# Side-chain swaps in a minibinder against an MTH865 family protein

The starting design is an 82-residue minibinder of three helices, modelled against an MTH865 family protein from Halorubellus. Its second and third helices lie across a mostly helical face of the target and an adjoining loop, while its first helix reaches the edge of the site.

Target sequence: MPEDATKWSSVERDREAAERAVRQRLAVVLADVAFPVEDQLAVAAAVDAPHSQRVTVGDRRFTAMELAVRLEPYQDFPYESLDALVDDVVAGLREEELL

Starting binder sequence: NVALLGGAAGARARRREARDNLPYDAQIERLERLLSQWLSMLEKYYEKAGGEEREEIEELAEVIIPDYRRRISRLERLEAAA

At the centre, binder Trp38 rests in a largely nonpolar patch around target Leu41, Met65 and Val69. On one side, binder Tyr45 and Glu53 meet the target loop carrying His51. On the other, binder Arg30 and Arg71 form salt bridges with target Glu72. All structures and outcomes described here are computed predictions, plausible but untested by experiment.

Each design makes one swap in the current lead, which at first is the starting design.

## L60Y

Binder Leu60, in helix 3, lies against target His51, Met65 and Glu66. With tyrosine in its place, the design comes out behind in the prediction. The binder can no longer be placed reliably, so there are no new contacts to interpret. The longer, rigid ring may not fit this space, and leucine stays.

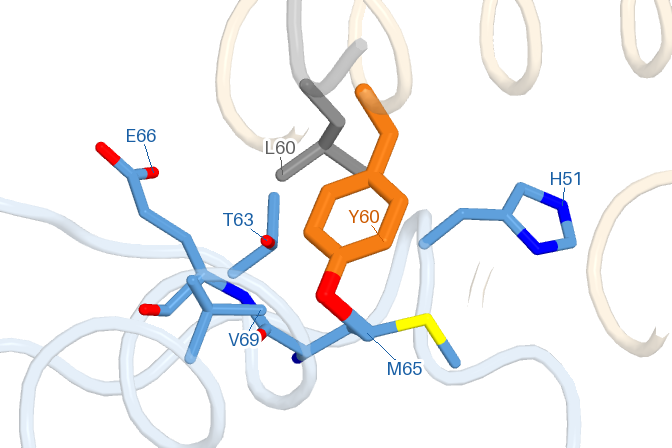
The L60Y swap, with the old side chain in gray, the new one in orange, and target His51, Thr63, Met65, Glu66 and Val69 in blue. Here and below, any dashes link polar atoms that lie close in one sampled model; the description keeps to bonds found in a majority of the models.

## L34F

Binder Leu34, in helix 2, touches target Glu72 and is swapped for phenylalanine. Predicted affinity rises, and this design becomes the current lead. The ring reaches target Gln40 as well as Glu72. Binder Met41 also gains contact with target Ala45, and binder Ile64 with target Met65. The broader packing probably outweighs a lost salt bridge between binder Glu56 and target Arg54.

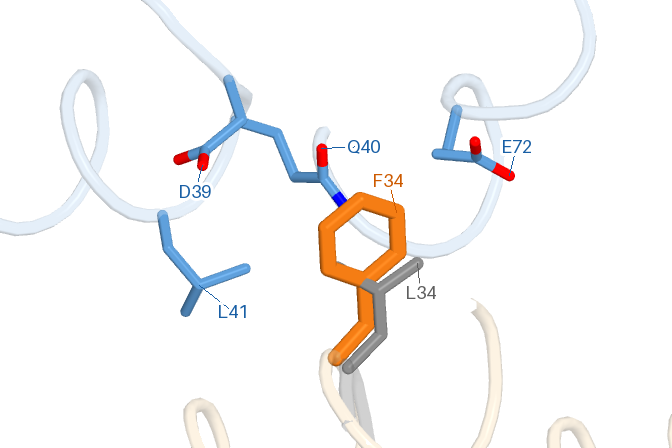
L34F beside target Asp39, Gln40, Leu41 and Glu72.

## Q37R

A turn along helix 2, binder Gln37 leans on target Leu41. Swapping it for arginine leaves predicted affinity about level. Arginine keeps that contact and adds a salt bridge to target Asp39, but such a pair may only repay the cost of drawing its charges away from water. The swap is not kept.

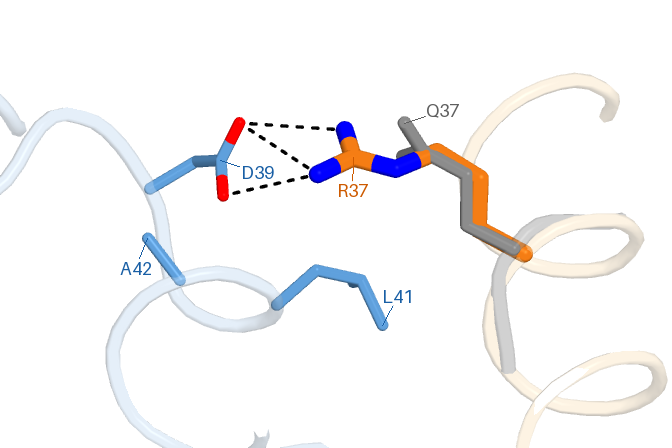
Q37R with target Asp39, Leu41 and Ala42.

## V63W

Binder Val63, in helix 3, has no lasting contact with the target. The design with tryptophan here comes out ahead in the prediction and becomes the current lead, carrying L34F with it. The indole lies on target Glu66 and Val69, apparently covering surface that valine is too short to reach. Meanwhile, binder Phe34 lets go of target Glu72, and binder Leu60 of target Met65.

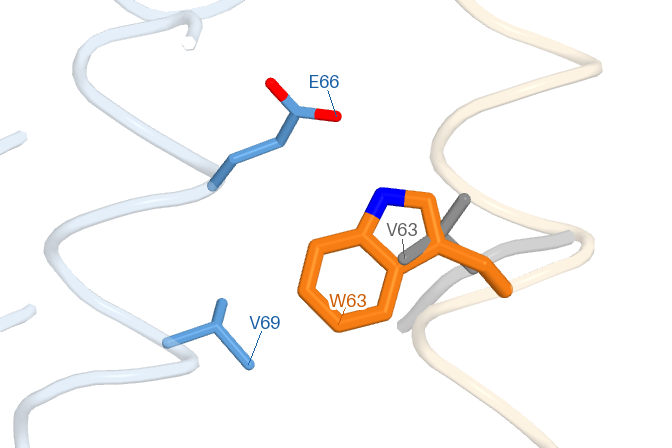
V63W next to target Glu66 and Val69.

## E79A

Alanine replaces binder Glu79, which lies late in helix 3, clear of the target. The prediction is essentially unchanged, so the current lead stands. Alanine makes no contact either, and a salt bridge that appears between binder Arg19 and target Glu72 brings no evident benefit.

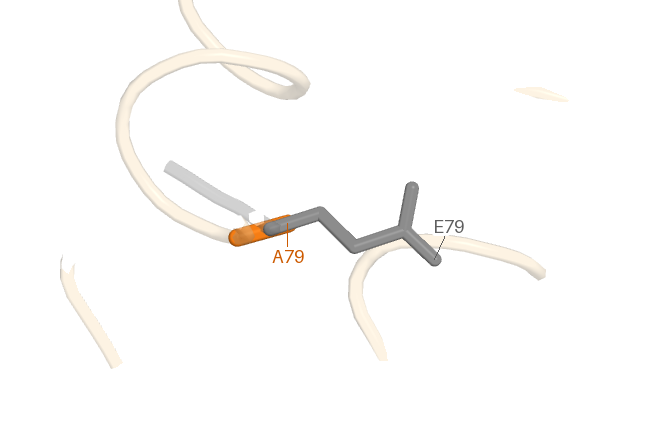
E79A, with no target residue near enough to draw.

## F34L

In the current lead, binder Phe34 sits against target Asp39, Gln40 and Leu41. When it returns to leucine, predicted affinity falls. Leucine reaches only target Glu72. Binder Trp38 and Met41 lose target Ala44, and binder Tyr45 loses a hydrogen bond to the backbone of target Ala49. Phenylalanine is retained, and both directions of this swap suggest that its ring helps seat helix 2.

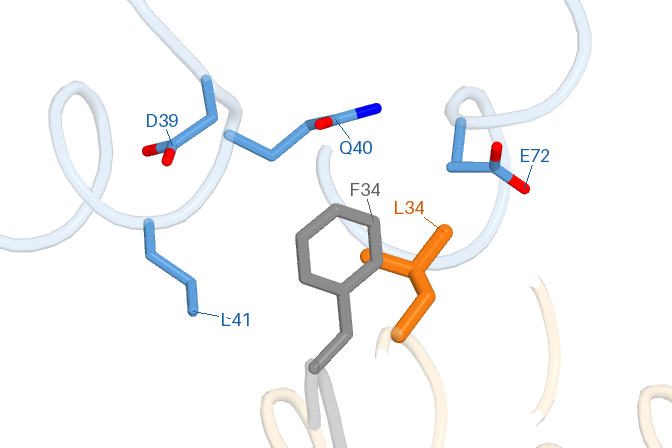
F34L among target Asp39, Gln40, Leu41 and Glu72.

## W38V

Binder Trp38, in helix 2, spans target Gln40, Leu41, Ala44, Met65, Ala68 and Val69. With valine here, the design comes out far behind in the prediction. The small side chain only grazes target Met65, and although binder Phe34 picks up target Val69 and Glu72, this does not compensate. The broad indole likely supplies much of the interface's hydrophobic burial, and it stays.

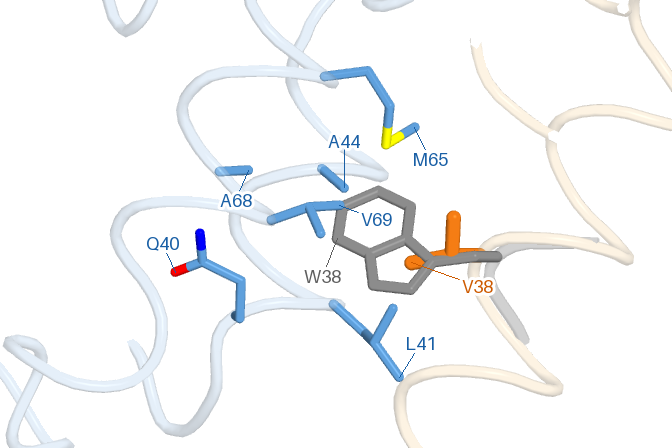
W38V with target Gln40, Leu41, Ala44, Met65, Ala68 and Val69.

## E53Q

Binder Glu53, in helix 3, forms a hydrogen bond with target His51. It is swapped for glutamine, similar in size but neutral. Predicted affinity falls sharply, and the swap is dropped. Glutamine only brushes target His51 and Ser52, the binder shifts, and binder Tyr45 loses its hold on target Ala49. A charged carboxylate is probably a better partner for this histidine than an amide is.

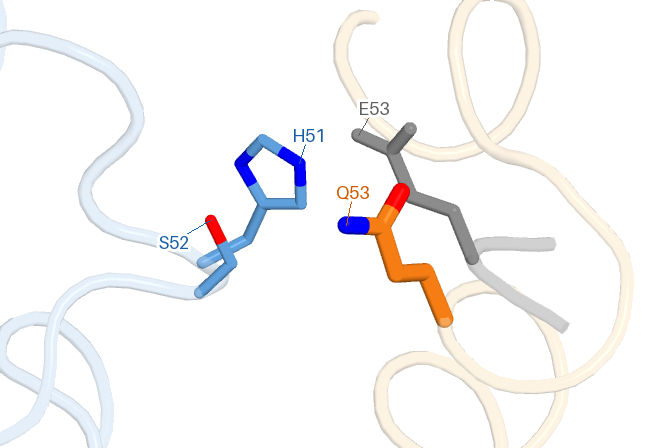
E53Q near target His51 and Ser52.

## R16K

Binder Arg16, in helix 1, rests against target Asp76. The design with lysine, also positively charged, runs about even with the current lead in the prediction. Lysine instead donates a hydrogen bond to the backbone of target Pro73, seemingly trading one peripheral contact for another of similar worth. Arginine remains.

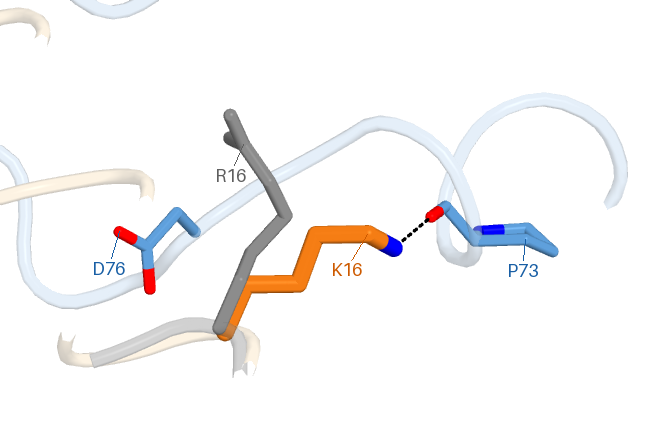
R16K alongside target Pro73 and Asp76.

## E53Y

Binder Glu53, the hydrogen-bond partner of target His51, is now swapped for tyrosine. This design comes out far behind in the prediction and is set aside. No dependable bound arrangement emerges, so contacts cannot explain the result. Losing the carboxylate while adding bulk beside the target loop is a plausible cause.

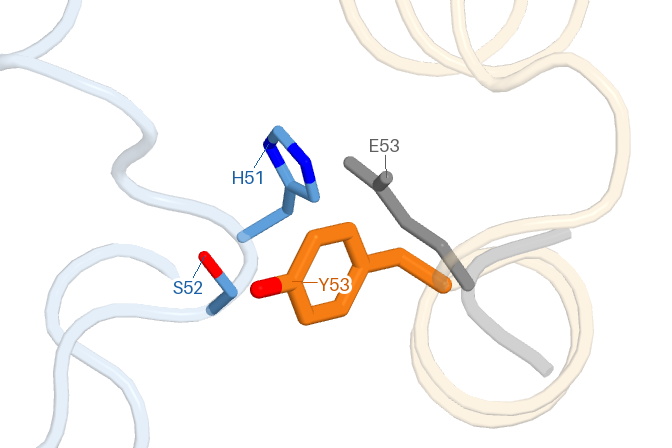
E53Y with target His51 and Ser52.

## Y45Q

Binder Tyr45, in helix 2, lies along target Ala49, Pro50 and His51 and hydrogen-bonds to the Ala49 backbone. On swapping it for glutamine, predicted affinity falls steeply. Only a glancing contact with target His51 survives at this position. Glutamine can form hydrogen bonds too, but presumably lacks the reach and flat surface needed to cover this loop. Tyrosine is kept.

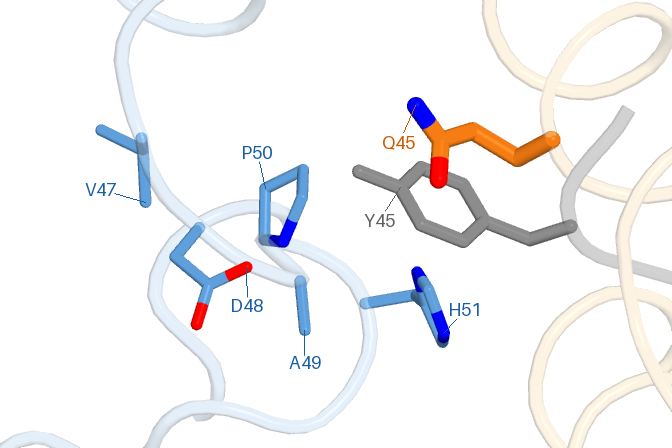
Y45Q beside target Val47, Asp48, Ala49, Pro50 and His51.

## R19W

In helix 1 of the current lead, Arg19 hydrogen-bonds to the backbone of target Gln75. Tryptophan here puts the design behind in the prediction, and it is not adopted. The ring merely skims target Glu72, while binder Arg15 and Arg16 both lose contact with target Asp76. This acidic edge seems better suited to a flexible, positive side chain than to a bulky aromatic one.

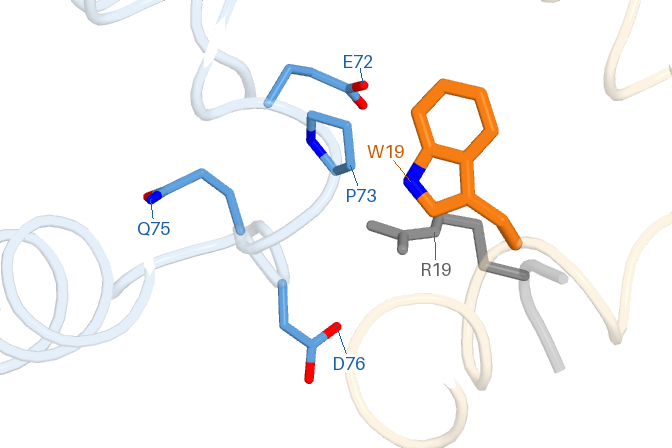
R19W with target Glu72, Pro73, Gln75 and Asp76.

## D67H

Binder Asp67, in helix 3, scarcely reaches target Val69 and is swapped for histidine. Predicted affinity rises, and D67H joins L34F/V63W in the current lead. Histidine settles against that valine, binder Phe34 regains target Glu72, and binder Arg16 moves from target Asp76 to Tyr74. A mostly neutral ring is likely a better neighbour for valine than a carboxylate is.

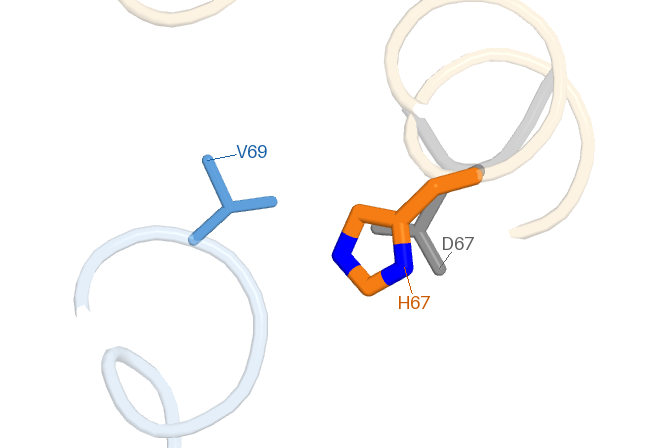
D67H next to target Val69.

## L22M

Binder Leu22 lies in a loop and has no regular contact with the target. Methionine in its place makes no appreciable difference to predicted affinity. It also stays off the target, which probably explains the result, and the swap is not carried forward.

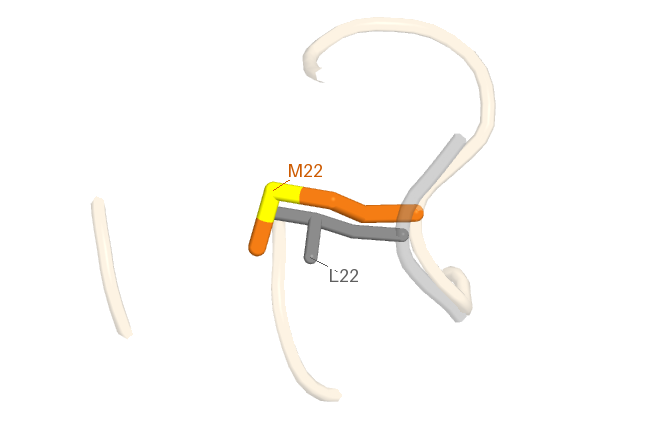
L22M, with no target residue close enough to show.

## D20R

Binder Asp20, in helix 1, does not consistently touch the target, and arginine reverses its charge. The design roughly ties with the current lead in the prediction. Arginine finds no partner itself, though binder Arg19 gains a salt bridge to target Asp76 and binder Trp63 reaches target Arg70. These additions appear to be worth little overall, and aspartate stays.

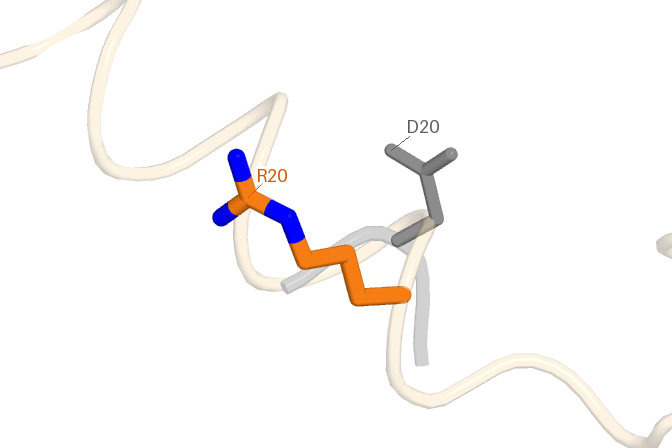
D20R, with no target residue within drawing range.

## E53A

Binder Glu53 both rests on target His51 and hydrogen-bonds to it in the current lead. Trimmed to alanine, it gives a design that comes out behind in the prediction. Alanine does not reach the target, and binder Tyr45 loses its hydrogen bond to target Ala49. Glutamate is retained. Every replacement tried here removes the carboxylate, and alanine may cost less than glutamine or tyrosine because it leaves no mismatched group to accommodate.

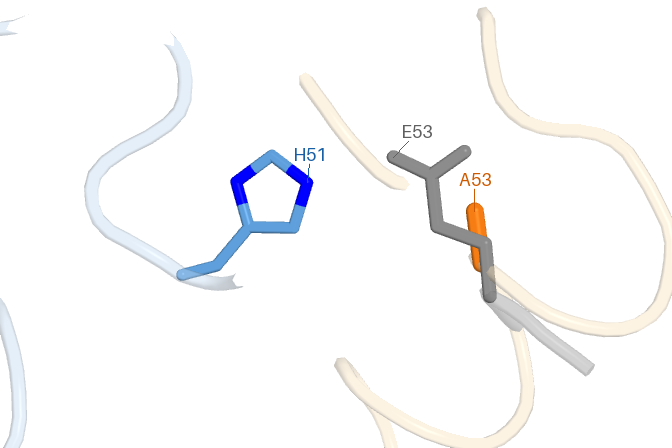
E53A beside target His51.

## L34F/V63W/D67H

The best design overall carries L34F/V63W/D67H. It comes out far ahead of the starting design in the prediction, and its interface is modelled with confidence.

Final binder sequence: NVALLGGAAGARARRREARDNLPYDAQIERLERFLSQWLSMLEKYYEKAGGEEREEIEELAEWIIPHYRRRISRLERLEAAA

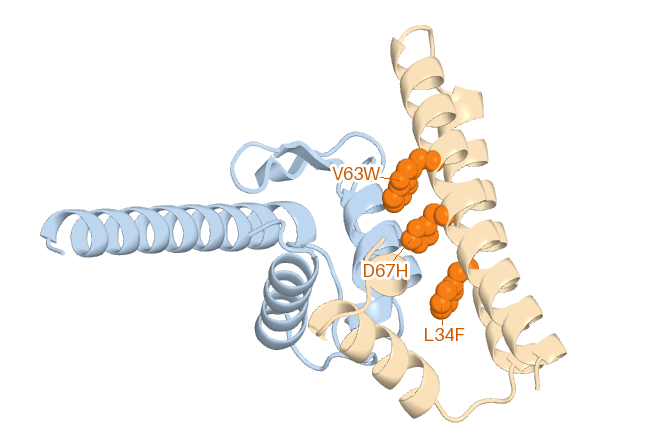
The whole final complex, with the target in pale blue, the binder in pale orange and the L34F/V63W/D67H side chains as orange spheres.

Against this target, the predictions favor broad rings over the helical face. Binder Trp38 covers the nonpolar centre, Phe34 extends the packing at target Gln40 and Leu41, and binder Trp63 and His67 close around target Val69. At the target's His51 loop, they favor precise polar chemistry: the ring and hydroxyl of binder Tyr45 and the carboxylate of binder Glu53. Binder Arg30 and Arg71 still pair with target Glu72, although no swap tests their worth.

The predictions argue against shrinking binder positions 34 or 38, giving up either loop anchor, or placing tyrosine at 60 or tryptophan at 19, so added bulk helps only in particular places. Extra salt bridges at the rim, and swaps that leave a side chain out of the target's reach, offer little predicted gain.